# Fitting a minibinder to a DUF72 domain-containing protein

This site on a DUF72 domain-containing protein mixes exposed aromatic rings, strand backbone and charged side chains of both signs. A binder must cover the greasy patches while still giving nearby polar groups a partner.

Target sequence: RYAARLGSVEINTSFYRPHLPTTYARWACSVPTYFRFAVKLPRTITHELRLEGCEDALDAFLGQCQHLGDRLGCLLVQLPPSLAHDASRDRCFFEYLRQRHAGHVAVEPRHASWQAAQSMLMDLCI

Starting 70-residue minibinder: NDFPPFRLEKEAEDDDGGRMRAVLEAETRDEVRQLIRAIENMLEDIEGVPSPNYIKFLREALEELKEALQ

All structures and binding outcomes here are computer predictions, not measurements. Each candidate is compared with the template, the best design so far. Mutations are always in the binder, and target residues are identified as such.

## 1. Asp16Tyr and Leu24Thr

Loop residue Asp16 contacts the target's Phe15, Tyr16 and Arg110, while strand residue Leu24 rests on target Phe35. Predicted binding by this candidate trails that of the template. The new tyrosine loses a hydrogen bond to target Tyr16, and threonine only grazes Phe35. Either loss could be responsible.

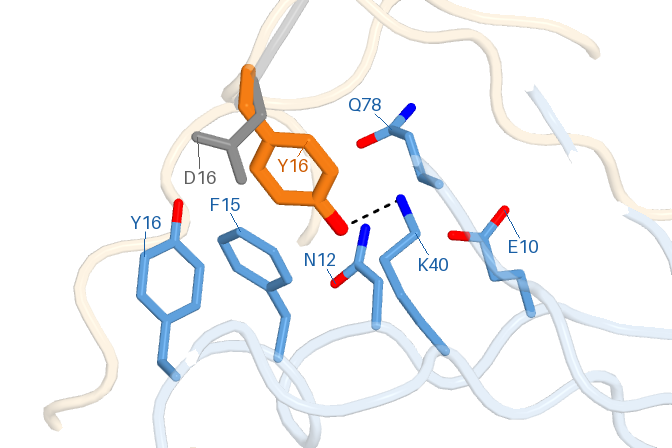
Asp16Tyr near target Phe15, Tyr16, Lys40 and Gln78, with the old side chain gray, the new one orange and target residues blue. The close-ups each come from a single predicted structure, whose polar contacts are dashed; the text counts only contacts that most of the models share.

## 2. Met42Ile and Tyr54Lys

Met42, in the first helix, lies against target Trp27 and Phe37. Tyr54, in the second, covers target Glu10, Asn12 and Thr13 and hydrogen-bonds to the Glu10 backbone. The pair likely makes a far poorer binder than the template. No reliable pose emerges, so the cause is uncertain.

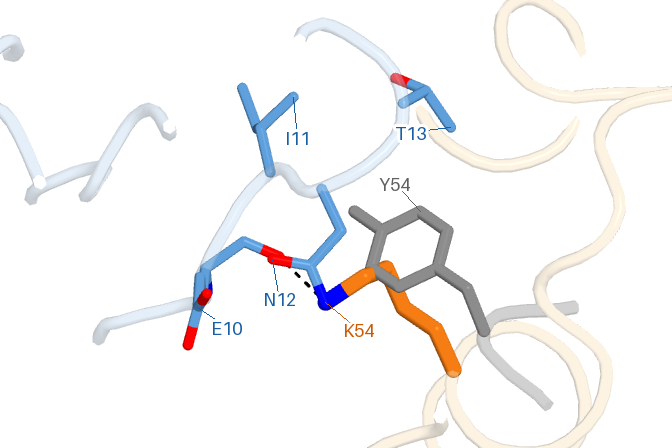
Tyr54Lys beside target Glu10, Ile11, Asn12 and Thr13.

## 3. Asp14Glu and Glu25Asp

Loop residue Asp14 forms a salt bridge with target Lys40 and a hydrogen bond with Gln78. Strand residue Glu25 contacts target Leu6 and Tyr34. Carrying both mutations, the modelled complex appears much less stable and has no dependable pose. Both charges are preserved, suggesting that side-chain length matters at one or both positions.

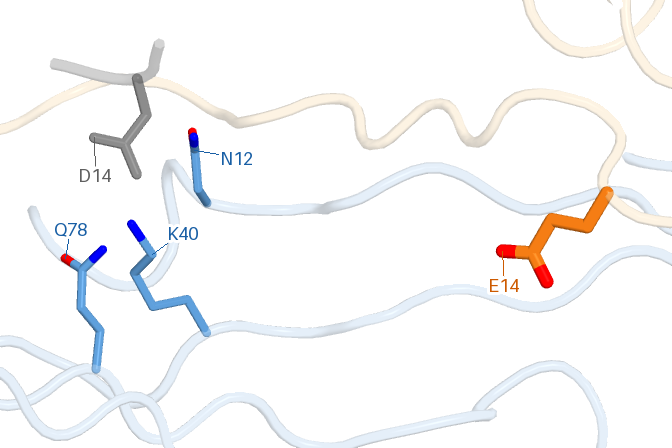
Asp14Glu laid onto the template's pose, near target Asn12, Lys40 and Gln78.

## 4. Leu58Asn

Leu58, in the second helix, only brushes target Val9. The predicted binding verdict is steady. Asparagine is equally distant, so this position probably contributes little.

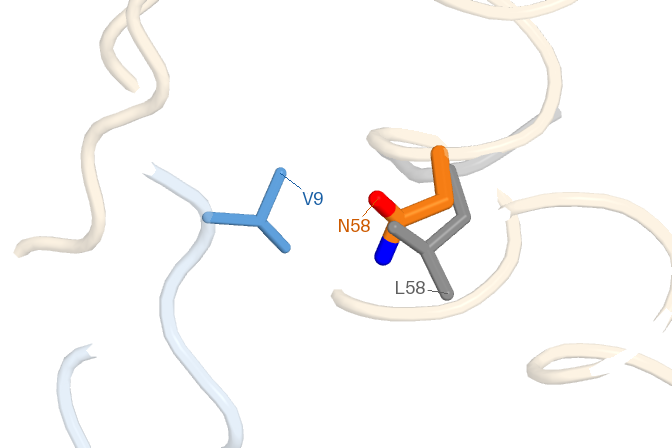
Leu58Asn near target Val9.

## 5. Val49Ala

Loop residue Val49 sits against target Thr13, Tyr16 and Arg17. With alanine, computed binding holds steady. Only a faint contact with Thr13 remains, so the valine's packing seems dispensable.

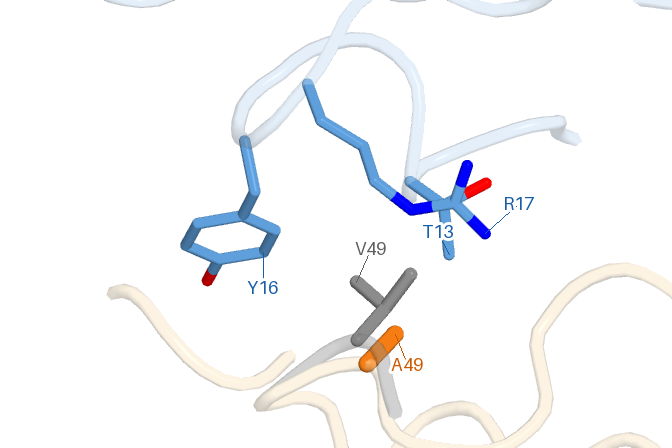
Val49Ala with target Thr13, Tyr16 and Arg17.

## 6. Ala26Ile

Strand residue Ala26 scarcely reaches target Tyr34. Predicted binding by the Ala26Ile variant resembles that of the template. The added bulk finds no further contact, which may explain the indifference.

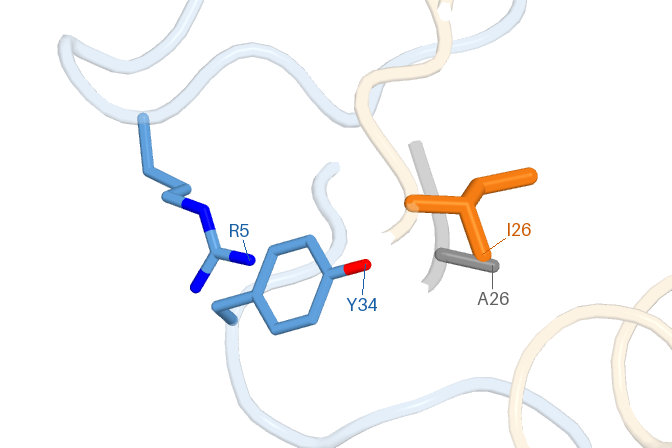
Ala26Ile near target Arg5 and Tyr34.

## 7. Met42Thr

Met42 lays its long, flexible side chain against target Trp27 and Phe37. Threonine here likely gives a poorer binder, and the pose becomes uncertain. Like the isoleucine tried earlier, it is shorter and branches near the backbone, so it may not reach into this aromatic patch.

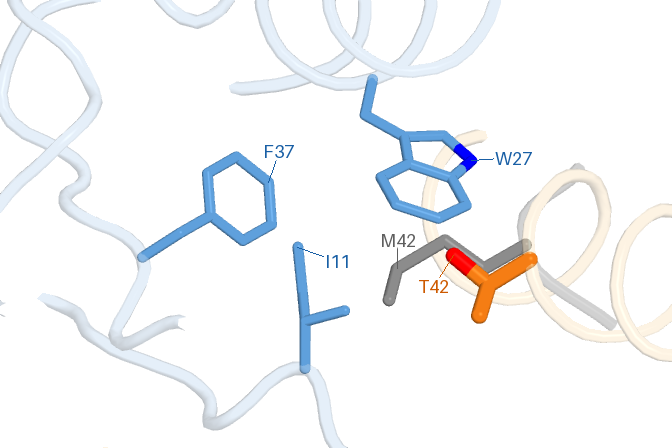
Met42Thr with target Ile11, Trp27 and Phe37.

## 8. Arg19His

Strand residue Arg19 lies at the fringe of target Glu10, Gln78 and Glu108. Carrying histidine, the modelled complex appears as stable as the template's. The contacts stay marginal, suggesting that the arginine gains little from those acids.

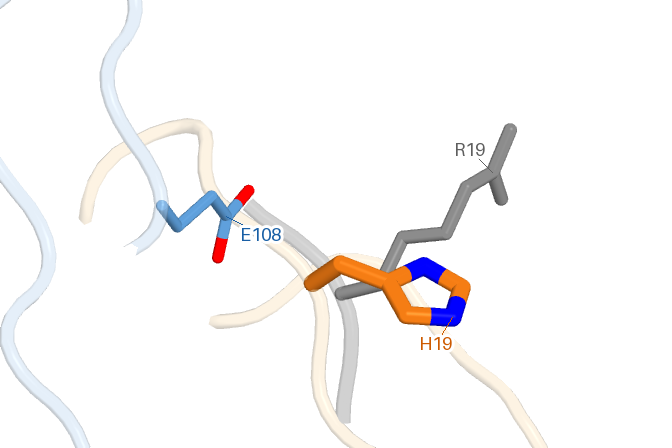
Arg19His near target Glu108.

## 9. Glu25Val and Asp45Tyr

Glu25 contacts target Leu6 and Tyr34. Asp45, in the first helix, forms a salt bridge with target Arg26 and touches Arg17, Thr23 and Trp27. The predicted binding verdict is improved, and this candidate becomes the template.

Tyr45 gives up the salt bridge but spreads across target Arg17, His19, Thr23 and Trp27, hydrogen-bonding to Thr23. Val25 keeps only the backbone bond to target Tyr34. Elsewhere, binder Glu31 gains packing while Ile46, Val49 and Tyr54 lose some. The ring's broad coverage is a plausible cause, although neither mutation is tested alone.

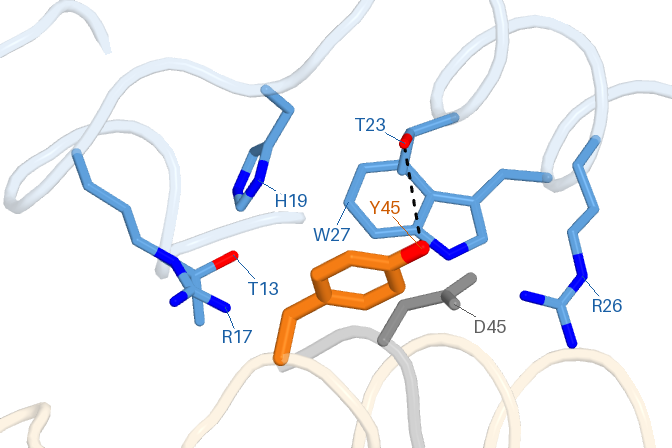
Asp45Tyr among target Arg17, His19, Thr23, Arg26 and Trp27.

## 10. Asp16Asn

In this template, Asp16 makes just a backbone hydrogen bond with target Arg110. With asparagine, predicted binding improves, and the mutation is carried forward. Asn16 keeps that bond and settles against target Phe15. A small neutral amide may sit beside the ring more comfortably than a carboxylate.

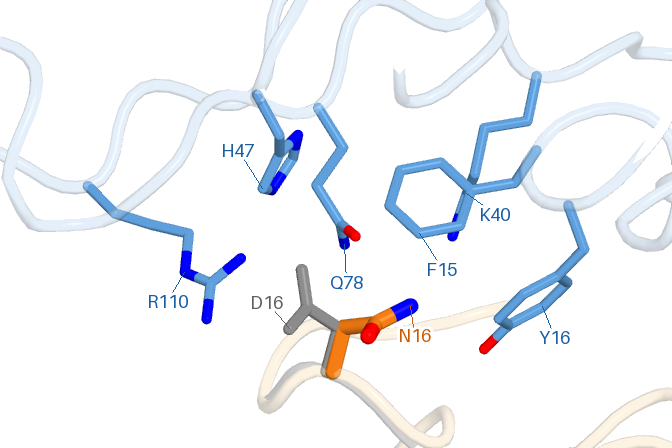
Asp16Asn near target Phe15, Tyr16, Lys40, Gln78 and Arg110.

## 11. Met20Tyr and Glu44Asn

Strand residue Met20 hardly touches target Glu10, while Glu44, in the first helix, forms a salt bridge with target Arg26. Predicted binding falls far behind that of the template, with no trustworthy pose. Loss of the salt bridge or crowding by tyrosine could each contribute.

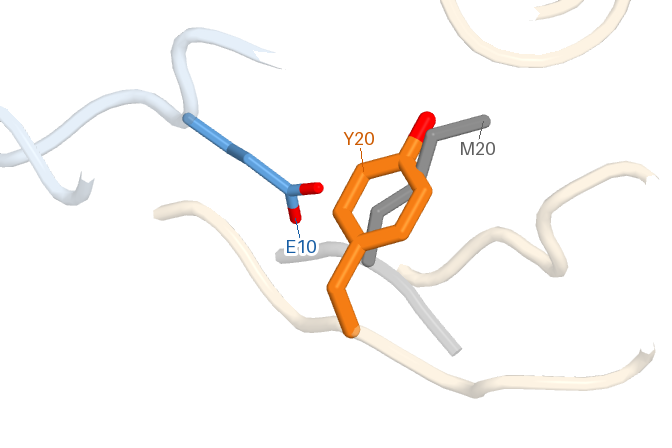
Met20Tyr laid onto the template's pose, beside target Glu10.

## 12. Asn41Leu and Ser51Ala

Asn41, in the first helix, hydrogen-bonds with target Arg26 and Trp27. Loop residue Ser51 skims target Asn12 and Tyr16. This pair likely makes a better binder and becomes the template.

Leu41 packs against target Arg26 and Trp27, Ala51 meets target Tyr16, and binder Gln34 engages target Ser30 and Val31. Both mutations put nonpolar groups beside aromatic rings, which probably helps, though their shares cannot be separated.

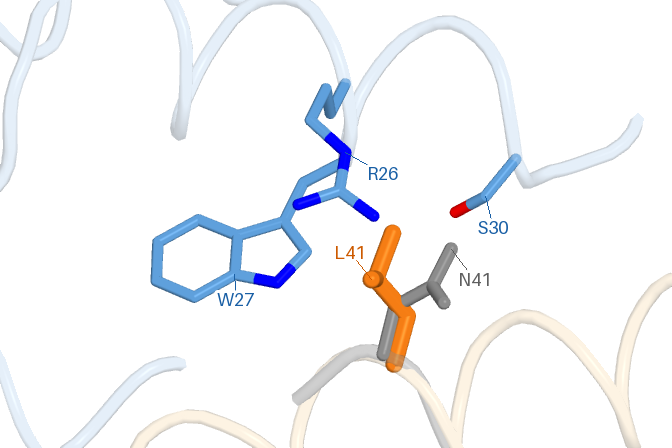
Asn41Leu with target Arg26, Trp27 and Ser30.

## 13. Asn16Asp and Tyr54Phe

Asn16 contacts target Phe15 and Arg110, and Tyr54 hydrogen-bonds to the backbone of target Glu10 and Asn12. Carrying both mutations, the modelled complex appears much less stable. Asp16 retains the asparagine's contacts, but Phe54, lacking a hydroxyl, loses both hydrogen bonds. That loss is a likely contributor, although aspartate has already compared poorly with asparagine at position 16.

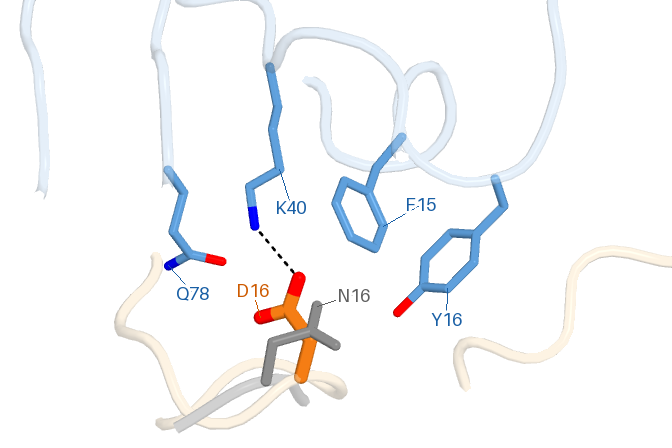
Asn16Asp near target Phe15, Tyr16, Lys40 and Gln78.

## 14. Ile46Ser

Loop residue Ile46 now only grazes target Thr13. The computed binding verdict is steady, so the template stays. Serine is just as marginal, and binder Tyr54 picks up contact with Thr13. A large hydrophobic group seems unnecessary here.

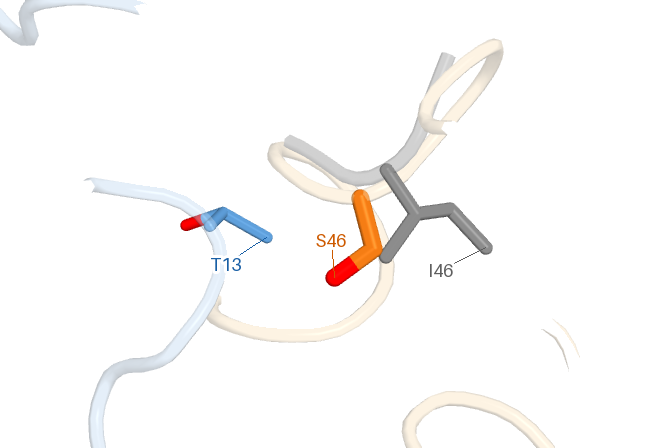
Ile46Ser beside target Thr13.

## 15. Asp14Arg and Tyr54Met

Asp14 pairs with target Lys40 and Gln78 but lies near the like-charged Glu108. Tyr54 bonds to the target backbone at Glu10 and Asn12. With these mutations, predicted binding weakens sharply.

Arg14 forms salt bridges with target Glu10 and Glu108, yet brings its charge close to Lys40. Met54 touches only target Asn12 and makes neither hydrogen bond. The new ion pairs apparently cannot offset the combined costs.

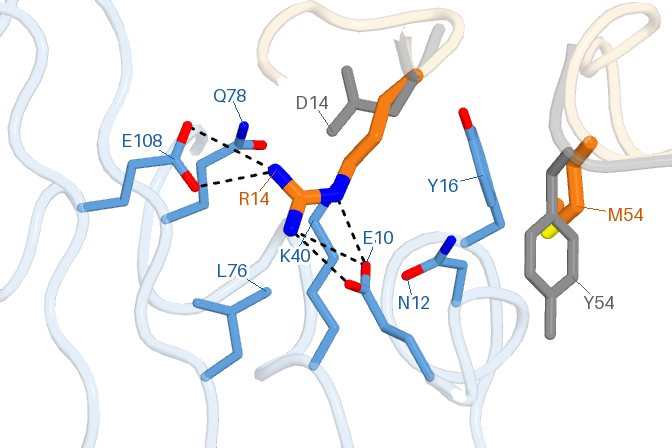
Asp14Arg and Tyr54Met near target Glu10, Asn12, Lys40, Gln78 and Glu108.

## 16. Met20Asn and Ala22His

In the binder's second strand, Met20 brushes target Glu10 and Asn12, and Ala22 rests on target Val9. Predicted binding by this candidate lags far behind that of the template. Both new residues lean on target Glu10, binder Leu24 takes up Val9, and binder Gln34 loses target Ser30 and Val31. The bulkier histidine may displace the strand, but it is not tested alone.

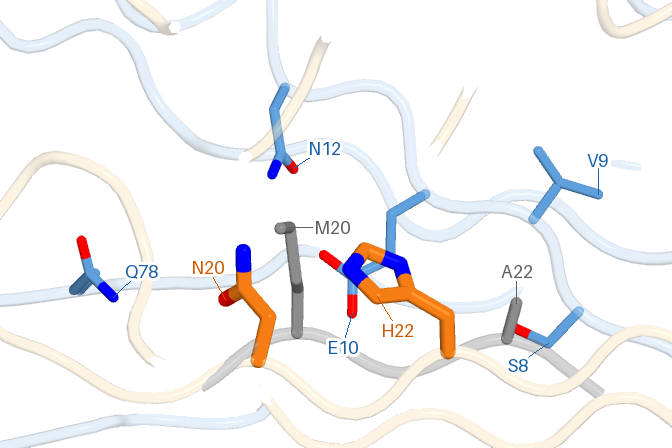
Met20Asn and Ala22His along target Ser8, Val9, Glu10 and Asn12.

## 17. Glu31Arg

Glu31, in the first helix, packs against target Tyr34. Arginine here likely gives a far poorer binder, and no credible pose is found. Glu31 pairs with target Arg5 in the starting design, so charge repulsion is possible, though that salt bridge is absent from the template.

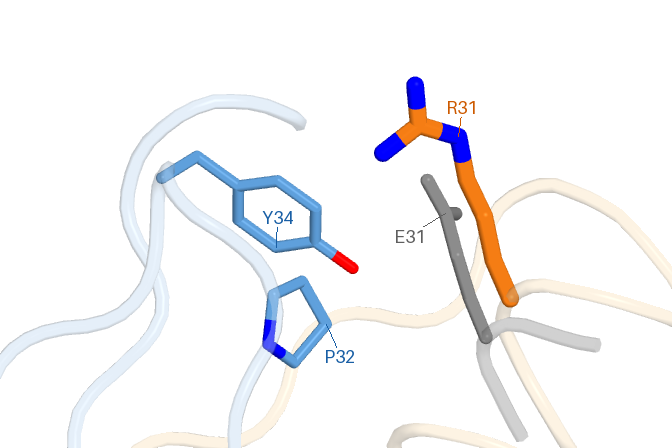
Glu31Arg laid onto the template's pose, near target Pro32 and Tyr34.

## 18. Ala26Leu and Glu27Ala

Ala26 barely reaches target Tyr34, and loop residue Glu27 has no persistent target contact. Carrying both mutations, the modelled complex appears much less stable. The new side chains make little contact, but binder Val23 and Val25 shift toward target Leu6, and contacts with target Val9 and Tyr34 are lost. The effect may therefore be indirect, through the seating of the strand.

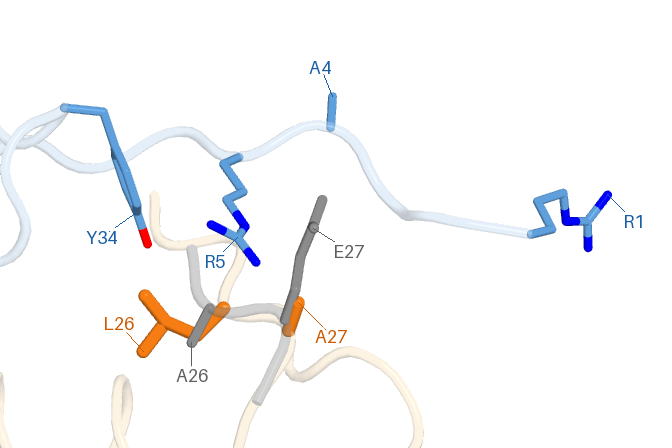
Glu27Ala and Ala26Leu near target Arg1, Ala4, Arg5 and Tyr34.

## What this target wants

The best design is candidate 12, carrying Asp16Asn, Glu25Val, Asn41Leu, Asp45Tyr and Ser51Ala. It is predicted to bind far better than the starting design, with a confidently modelled interface.

Final sequence: NDFPPFRLEKEAEDDNGGRMRAVLVAETRDEVRQLIRAIELMLEYIEGVPAPNYIKFLREALEELKEALQ

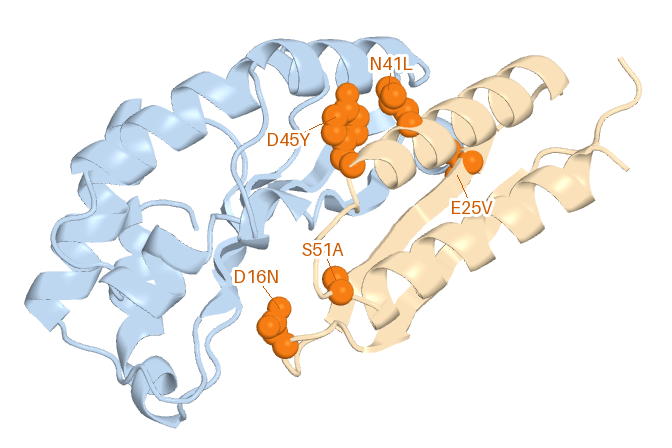
The final complex, with the target pale blue, the binder pale orange and side chains that differ from the start as orange spheres.

The predictions favor nonpolar and aromatic coverage of target Trp27 by binder Leu41, Met42 and Tyr45, with Glu44 alongside to pair with target Arg26. They also favor a small neutral amide at binder position 16 against target Phe15. The binder's strand bonds to target Ser8 and Tyr34 through its backbone, with small Ala22 on target Val9 and Leu24 on target Phe35.

The preferred polar anchors are binder Asp14, facing target Lys40 and Gln78, and binder Tyr54, bonding to the target backbone, although both are only tested in paired mutations. Binder positions 19, 46, 49 and 58 tolerate the substitutions tried, without predicted gain.

The predictions argue against short, branched residues at binder position 42 and arginine at 31. Less certainly, they discourage losing the hydroxyl at 54, adding bulk at 22, or removing the acids at 14, 27 and 44.